# Side-chain replacements in a minibinder against a sugar epimerase

The target was a nucleoside-diphosphate sugar epimerase from Actinomycetes.

Target sequence: MSRVIIAGASGLIGSSLVTALKDRGDEVVRLVRRGSGGESSPGAATWDPSARQLDPSVLEGADAVIVLNGASIARIPWTRSYRRTLAVSRRDPVRTVVTALHTMQGERPRLLSASAVGYYGSRPGERLTETDPAGTGFLAGLCEAWEREALSADDVTDVSLLRTASLLDQDALLRPLIPLTLAGLAGPLGPGDQVLPWITREDEVRAILHVLEAGLTGPVNLASPARTTFDELGREVADRLHRPYWLPVPAPLLRATMGRGPAEGLLLADADVRPTALEDSGFTFRHPGLGSALDAALTH

Starting binder sequence: MSEREKFKKKIRKEIKKLLKELKKFKKSSKSSSKTPKKIPKVKMKLAIYILIASINNENDSSFSPEQAEIIDIALKLF

Predicted complex (target, then binder):
Amino acid sequence: MSRVIIAGASGLIGSSLVTALKDRGDEVVRLVRRGSGGESSPGAATWDPSARQLDPSVLEGADAVIVLNGASIARIPWTRSYRRTLAVSRRDPVRTVVTALHTMQGERPRLLSASAVGYYGSRPGERLTETDPAGTGFLAGLCEAWEREALSADDVTDVSLLRTASLLDQDALLRPLIPLTLAGLAGPLGPGDQVLPWITREDEVRAILHVLEAGLTGPVNLASPARTTFDELGREVADRLHRPYWLPVPAPLLRATMGRGPAEGLLLADADVRPTALEDSGFTFRHPGLGSALDAALTH
Amino acid sequence: MSEREKFKKKIRKEIKKLLKELKKFKKSSKSSSKTPKKIPKVKMKLAIYILIASINNENDSSFSPEQAEIIDIALKLF
Repeated sequence: MSRVIIAGASGLIGSSLVTALKDRGDEVVRLVRRGSGGESSPGAATWDPSARQLDPSVLEGADAVIVLNGASIARIPWTRSYRRTLAVSRRDPVRTVVTALHTMQGERPRLLSASAVGYYGSRPGERLTETDPAGTGFLAGLCEAWEREALSADDVTDVSLLRTASLLDQDALLRPLIPLTLAGLAGPLGPGDQVLPWITREDEVRAILHVLEAGLTGPVNLASPARTTFDELGREVADRLHRPYWLPVPAPLLRATMGRGPAEGLLLADADVRPTALEDSGFTFRHPGLGSALDAALTH
Repeated sequence: MSEREKFKKKIRKEIKKLLKELKKFKKSSKSSSKTPKKIPKVKMKLAIYILIASINNENDSSFSPEQAEIIDIALKLF
């Protein structure tokens, strides 16, 4: 049906997306770094984003190029060097694809570029839609610069910005919560009433496919419609694991031990992110509510 | 050794130290003594260090073998 180019295909979202595209009969080409070991695989094309090298002919005839690269924000501490890694690992892949798009003659694939709900920062009490501006803080600035790189392709193709919420998955958001809960040490981290936007891995992939199929452009919030506080999430996890939820950890202690940046960005941020573009275009979530989502996430 | 690897080593050492302290408090609770003032803080620190270790774990499983051992010890203490 379609021909799709994917950068960042080995990550959590990328690998699931490759599988979903292939299962529906699409041709998938994965961009792999020279020397990574993946360049001999079927459906691979080599590139070097650190050198801004991508042969534009790789993009010819493609309907879309999807760029998902970025070093994990879930690595502590956020040293000055690692903050640079976070920025460069997002900038270089997008900039490389945009450069190739500008070089092309004729029809160009659409660009779907990853972003994150960190774009909004922490804004207690606000209902955040795709029309709201960037917030403040390190992650908001990181996402804003990331999106700016992708939008520089606006003059030659359609650009979609995929503002992904916290992935409700055992290899993502649940990764720290499960061991903490099993140890009997779960409880409010900071105030506990901070709003945590989330989306299941299945619905993340379904939403990206919807962005392609419906032709959505601009920013798109990839987040479940269920407004969920950290306490609501934590209690539901504890209930399903049959463990207590009781031990509060004050925000100042979190900041002092894990660092202000990671504490604020990963645990304490409050952002009620609404999936307005998805819902207005007819997308339906497989797991719109927390209960169904956790049942699914915890059985895998 | 990188700053990240030094940090991870420190976290693992702190977890072991806190678990040892909790084990000592469990033994003394047999005497029906009042809860020592520092047990809530020890548990809060342990929670944070388990959280940090889990965040930094990049396995495709739920947690690393070291984390599994720490959780097993903690489960026996609670």

All structures and changes in binding described here were computed, and none was measured.

Mutant 1. The binder bearing N56F was predicted to stick to the target less well than the starting design, which remained the baseline. N56, in binder helix 2, had rested against target I76 and hydrogen-bonded to its backbone. Phenylalanine cannot make that side-chain bond and only grazed I76, while neighbouring binder I55 lost its contacts with target R175 and P176. Losing a polar anchor probably explained the decline.

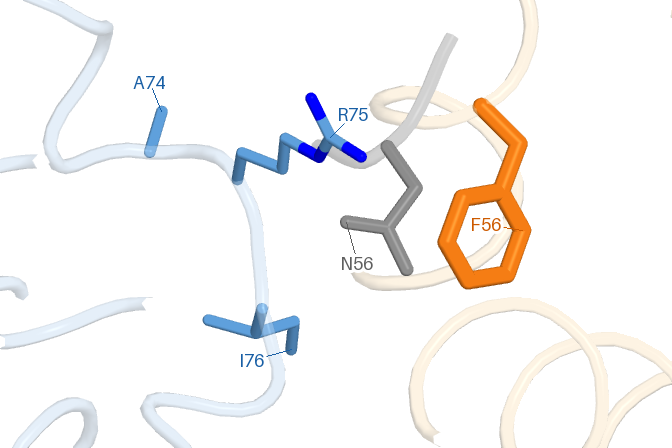
N56F beside target A74, R75 and I76, with the old side chain gray, the new one orange and target residues blue. Throughout, dashed lines are the polar contacts of just the one model drawn; the text follows the consensus of the predictions, so the two can differ.

Mutant 2. With F7Y, binding was predicted to be tighter, and this became the baseline. The ring, in helix 1, still lay against target I76 and P77, while binder M44 and I52 gained contacts with target P250 and I76. The added hydroxyl showed no hydrogen bond, so the contacts explained the gain only partly.

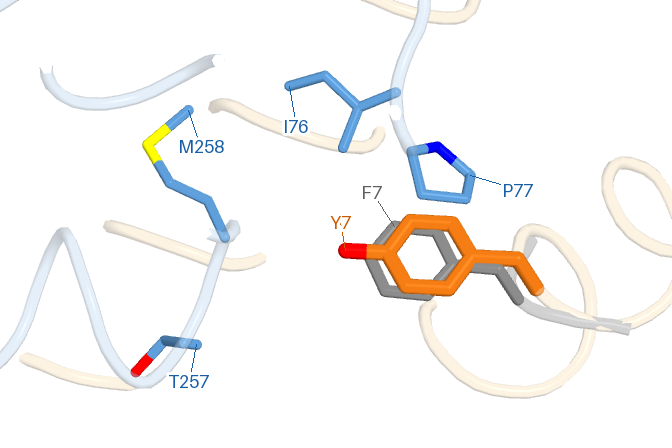
F7Y with target I76, P77, T257 and M258.

Mutant 3. The R4H, M44Q, E58M and Q67I variant was computed to bind better, and all four replacements were carried forward. In helix 1, H4 hydrogen-bonded to target R75, where arginine had brought two positive charges together. In helix 2, Q44 kept most of methionine's nonpolar contacts and added a bond to the backbone of target P248, while M58 traded a salt bridge with target R75 for contact with A172, R175 and P176. In helix 3, I67 settled against target P179. Each could have helped, but none was tested alone.

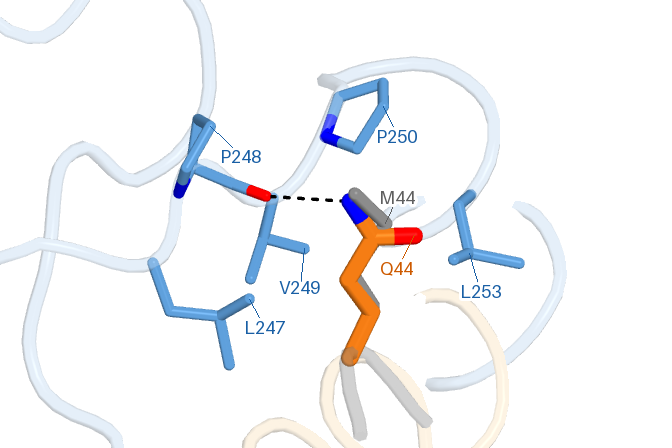
M44Q with target L247, P248, V249, P250 and L253.

Mutant 4. Combining H4E, K43Y, I48E and I52M gave a binder predicted to hold the target far less tightly than the baseline. E4 formed a salt bridge with target R75, Y43 kept lysine's partners, and M52 exchanged target M258 for T257. E48 hydrogen-bonded to target T257 but lost L254 and M258, and placed a charge against V249 and L253. Shielding a carboxylate from water is costly, making I48E a plausible culprit.

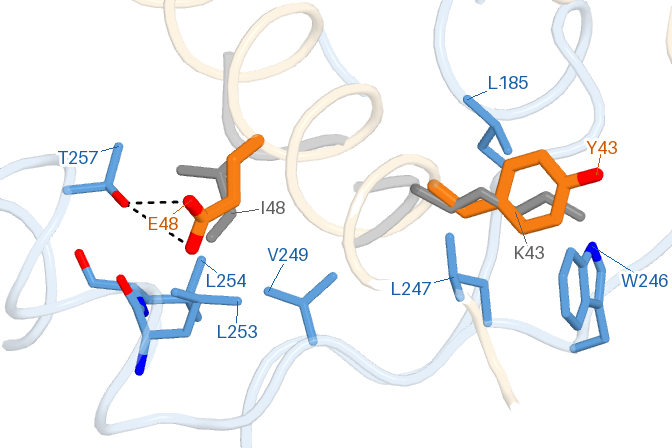
I48E and K43Y with target L185, W246, L247, V249, L253, L254 and T257.

Mutant 5. With I52N, S54R, I55Y and I71L, predicted affinity sank far below the baseline. N52 lost target M258, and the bulkier Y55 left target I76 for M258, L266 and L267. R54 made backbone hydrogen bonds with target R175 but brought a like charge close to it. L71 kept isoleucine's contacts. Repulsion and a disturbed fit along helix 2 may have outweighed the added bonds.

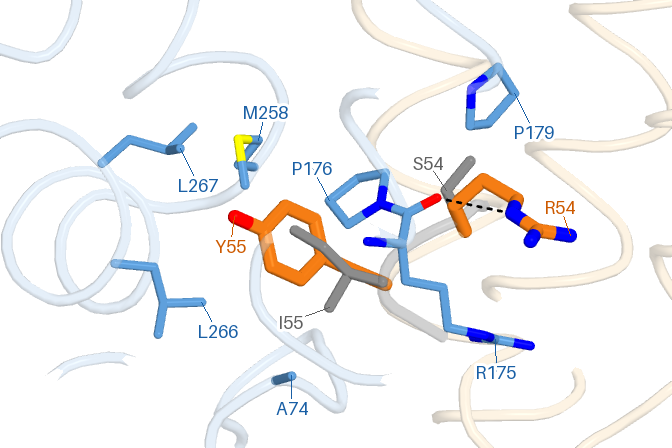
I55Y and S54R with target A74, R175, P176, P179, M258, L266 and L267.

Mutant 6. The binder bearing I50L, S54D, N56Y and M58K was expected to stick less well than the baseline. D54 formed a salt bridge with target R175, and Y56 retained a bond to the target I76 backbone. However, L50 lost target P179, and K58 gave up target A172 and P176 while bonding to the D171 backbone. Binder L46 and L51 also lost leucine partners, suggesting that polar gains did not repay the lost nonpolar contact.

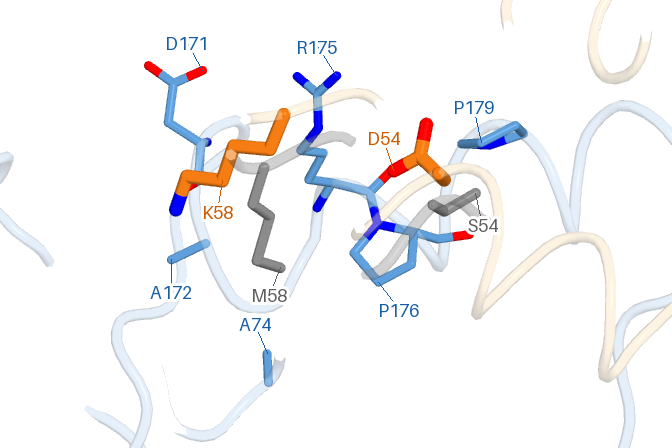
M58K and S54D with target A74, D171, A172, R175, P176 and P179.

Mutant 7. K43L left predicted binding on par with the baseline and was not kept. Both side chains, in helix 2, touched target L185, W246 and L247. Lysine's hydrocarbon stem apparently served as well as leucine, with its charge contributing little.

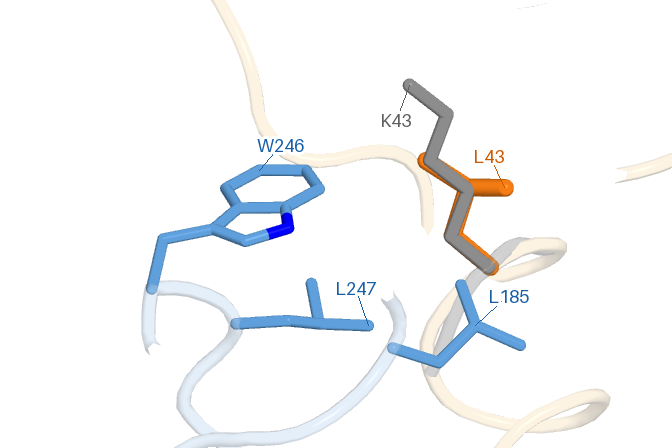
K43L with target L185, W246 and L247.

Mutant 8. The I71L variant was computed to bind about as well as the baseline, which stood. This helix 3 residue lost target P179 but kept L182 and A183. That nonpolar patch seemed to accept either branching pattern.

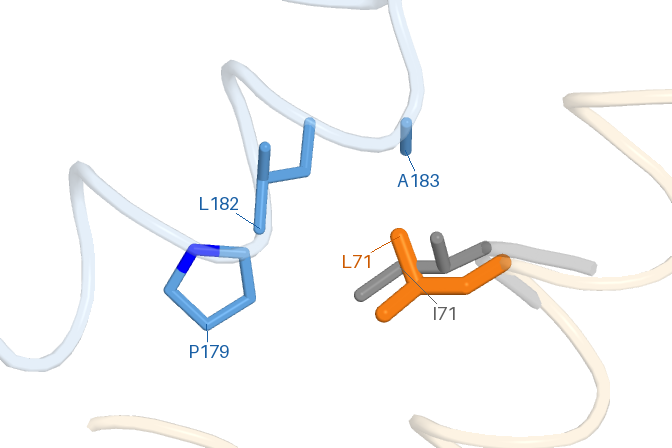
I71L with target P179, L182 and A183.

Mutant 9. With I48V, Y49W, I50L and N59R, the binder was predicted to hold about as tightly as the baseline, so none was adopted. The shorter V48 lost target V249 and M258 but stayed against L253, L254 and T257. W49 and L50 kept their predecessors' partners. R59 gave up a bond to the target A74 backbone and approached the like-charged target R75. Gains elsewhere, including a bond from binder Y7 to the target T257 backbone, may have compensated.

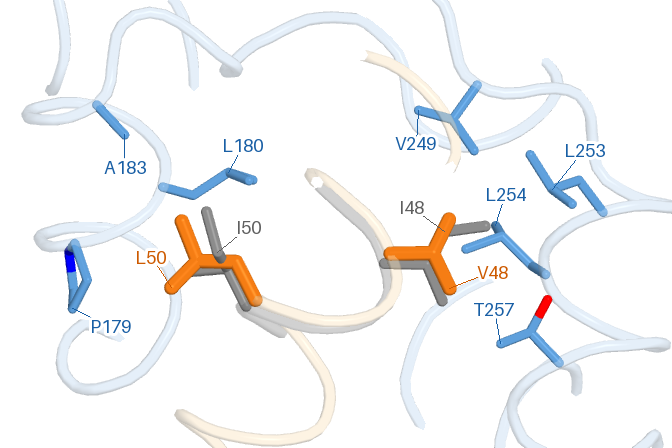
I48V and I50L with target P179, L180, A183, V249, L253, L254 and T257.

Mutant 10. For K43L, I52F, M58N and I67S together, computed affinity fell far below the baseline. F52 lost target M258, N58 exchanged methionine's contacts for a backbone bond with target R175, and S67 no longer reached target P179. Since K43L alone had been neutral, the nonpolar contacts lost at the other three positions were the likelier cause.

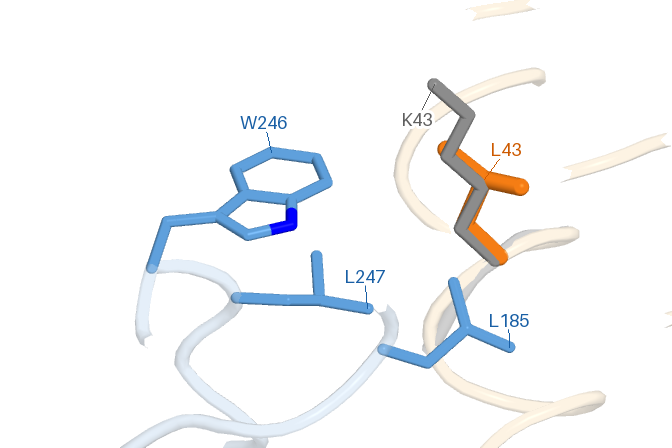
K43L with target L185, W246 and L247.

Mutant 11. The binder bearing E3D, I70L, L75R and F78L was predicted to stick as well as the baseline, which was retained. D3 still touched target T79 but lost its hydrogen bond, and L70 made no lasting contact. Binder R75 bonded to the target L182 backbone while nearing the positive target R243, and the terminal L78 shifted from target L185 to G184. These peripheral changes either mattered little or cancelled out.

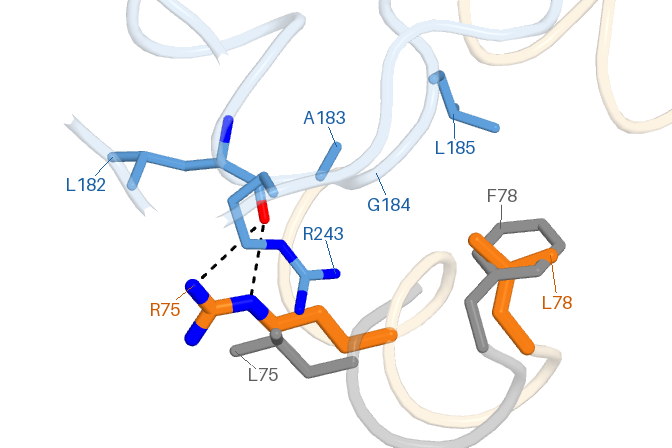
L75R and F78L with target L182, A183, G184, L185 and R243.

Mutant 12. With I50L, S61G, I73T and F78N, modelled binding was tighter, and all four entered the baseline. L50 kept target P179 and L180, loop residue G61 and helix 3 residue T73 made no persistent target contact, and N78 left target L185 and only brushed R243. The contacts did not explain the gain. I50L had also appeared in mutants 6 and 9 without a predicted improvement, so it could not simply be credited.

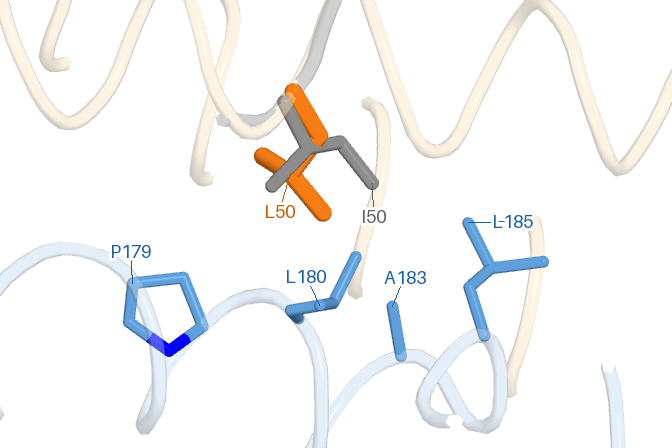
I50L with target P179, L180, A183 and L185.

Mutant 13. The E3D, I48S, L50F and L51V variant was computed to bind worse than the new baseline. D3, F50 and V51 kept the same partners, but the small, polar S48 retained only target T257, abandoning V249, L253, L254 and M258. Together with mutants 4 and 9, this suggested that position 48 needed a nonpolar side chain.

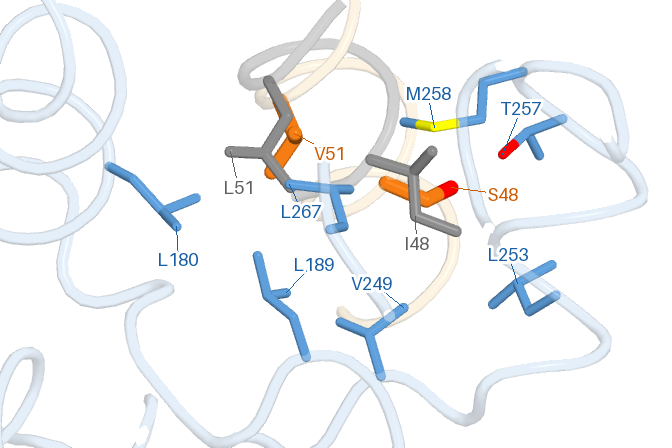
I48S and L51V with target L180, L189, V249, L253, T257, M258 and L267.

Mutant 14. L51I was predicted to bind less tightly than the baseline. Isoleucine kept target L180 and L189 and added P176, but binder I48 lost target M258 and binder N59 lost its bond to the target A74 backbone. Branching closer to the backbone, as valine also does, may have unsettled the fit of helix 2.

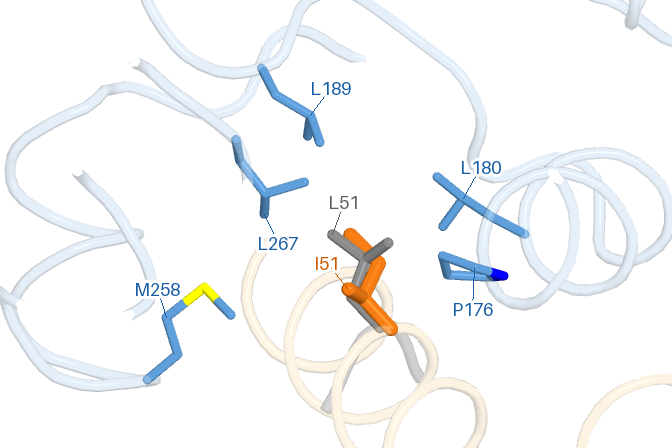
L51I with target P176, L180, L189, M258 and L267.

Mutant 15. With E3P, I52L, S54D and I55F, expected affinity dropped below the baseline. P3 and F55 kept their partners, L52 lost target T257, and D54 again formed a salt bridge with target R175. Binder H4, I48 and L50 lost interactions with target R75, M258 and P179, respectively. No single cause was isolated, but the salt bridge again failed to secure a gain.

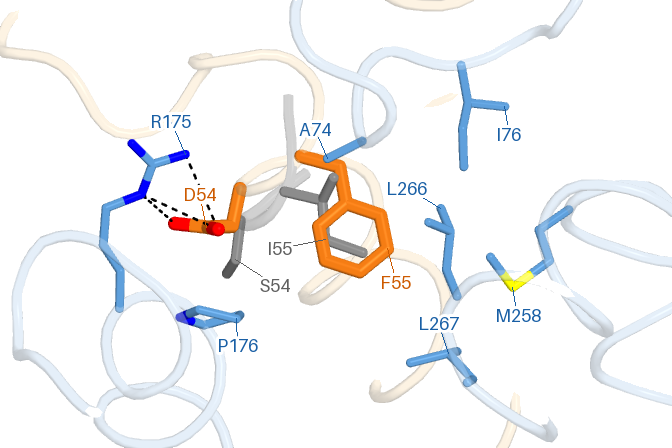
I55F and S54D with target A74, I76, R175, P176, M258, L266 and L267.

The best design was mutant 12, carrying R4H, F7Y, M44Q, I50L, E58M, S61G, Q67I, I73T and F78N. It was predicted to bind far better than the starting design, with a confidently modelled interface.

Final binder sequence: MSEHEKYKKKIRKEIKKLLKELKKFKKSSKSSSKTPKKIPKVKQKLAIYLLIASINNMNDGSFSPEIAEIIDTALKLN

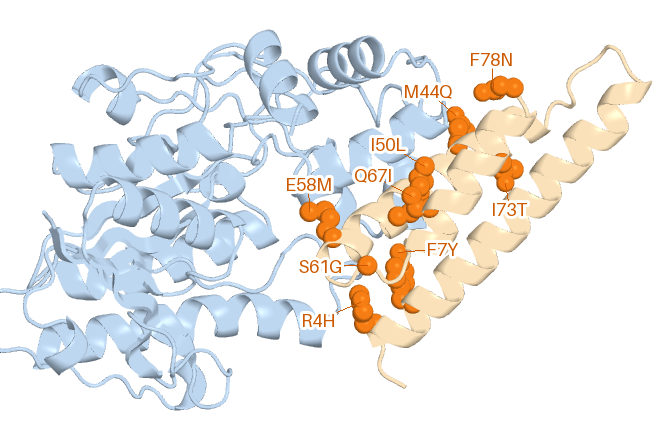
The final complex, with the target pale blue, the binder pale orange and side chains that differ from the start as orange spheres.

The predictions favored an aliphatic face on binder helix 2: I48 and I52 against the target's L253–M258 stretch, L50 and L51 against target P179, L180 and L189, and I55 against target A74, I76 and P176. Nonpolar M58, I67 and I71 extended this surface. Around it, they favored tyrosine at binder position 7 and uncharged hydrogen-bonding side chains at 4, 44 and 56. Positions 43 and 71 tolerated leucine.

The single replacements to avoid were N56F and L51I. On weaker evidence from combined replacements, the predictions also disfavored polar residues at binder position 48, departures from isoleucine at 52, aromatics at 55, either charge at 54, and lysine or asparagine at 58. Every mutant that added a salt bridge was predicted to bind worse, so preserving the nonpolar fit appeared the safer priority.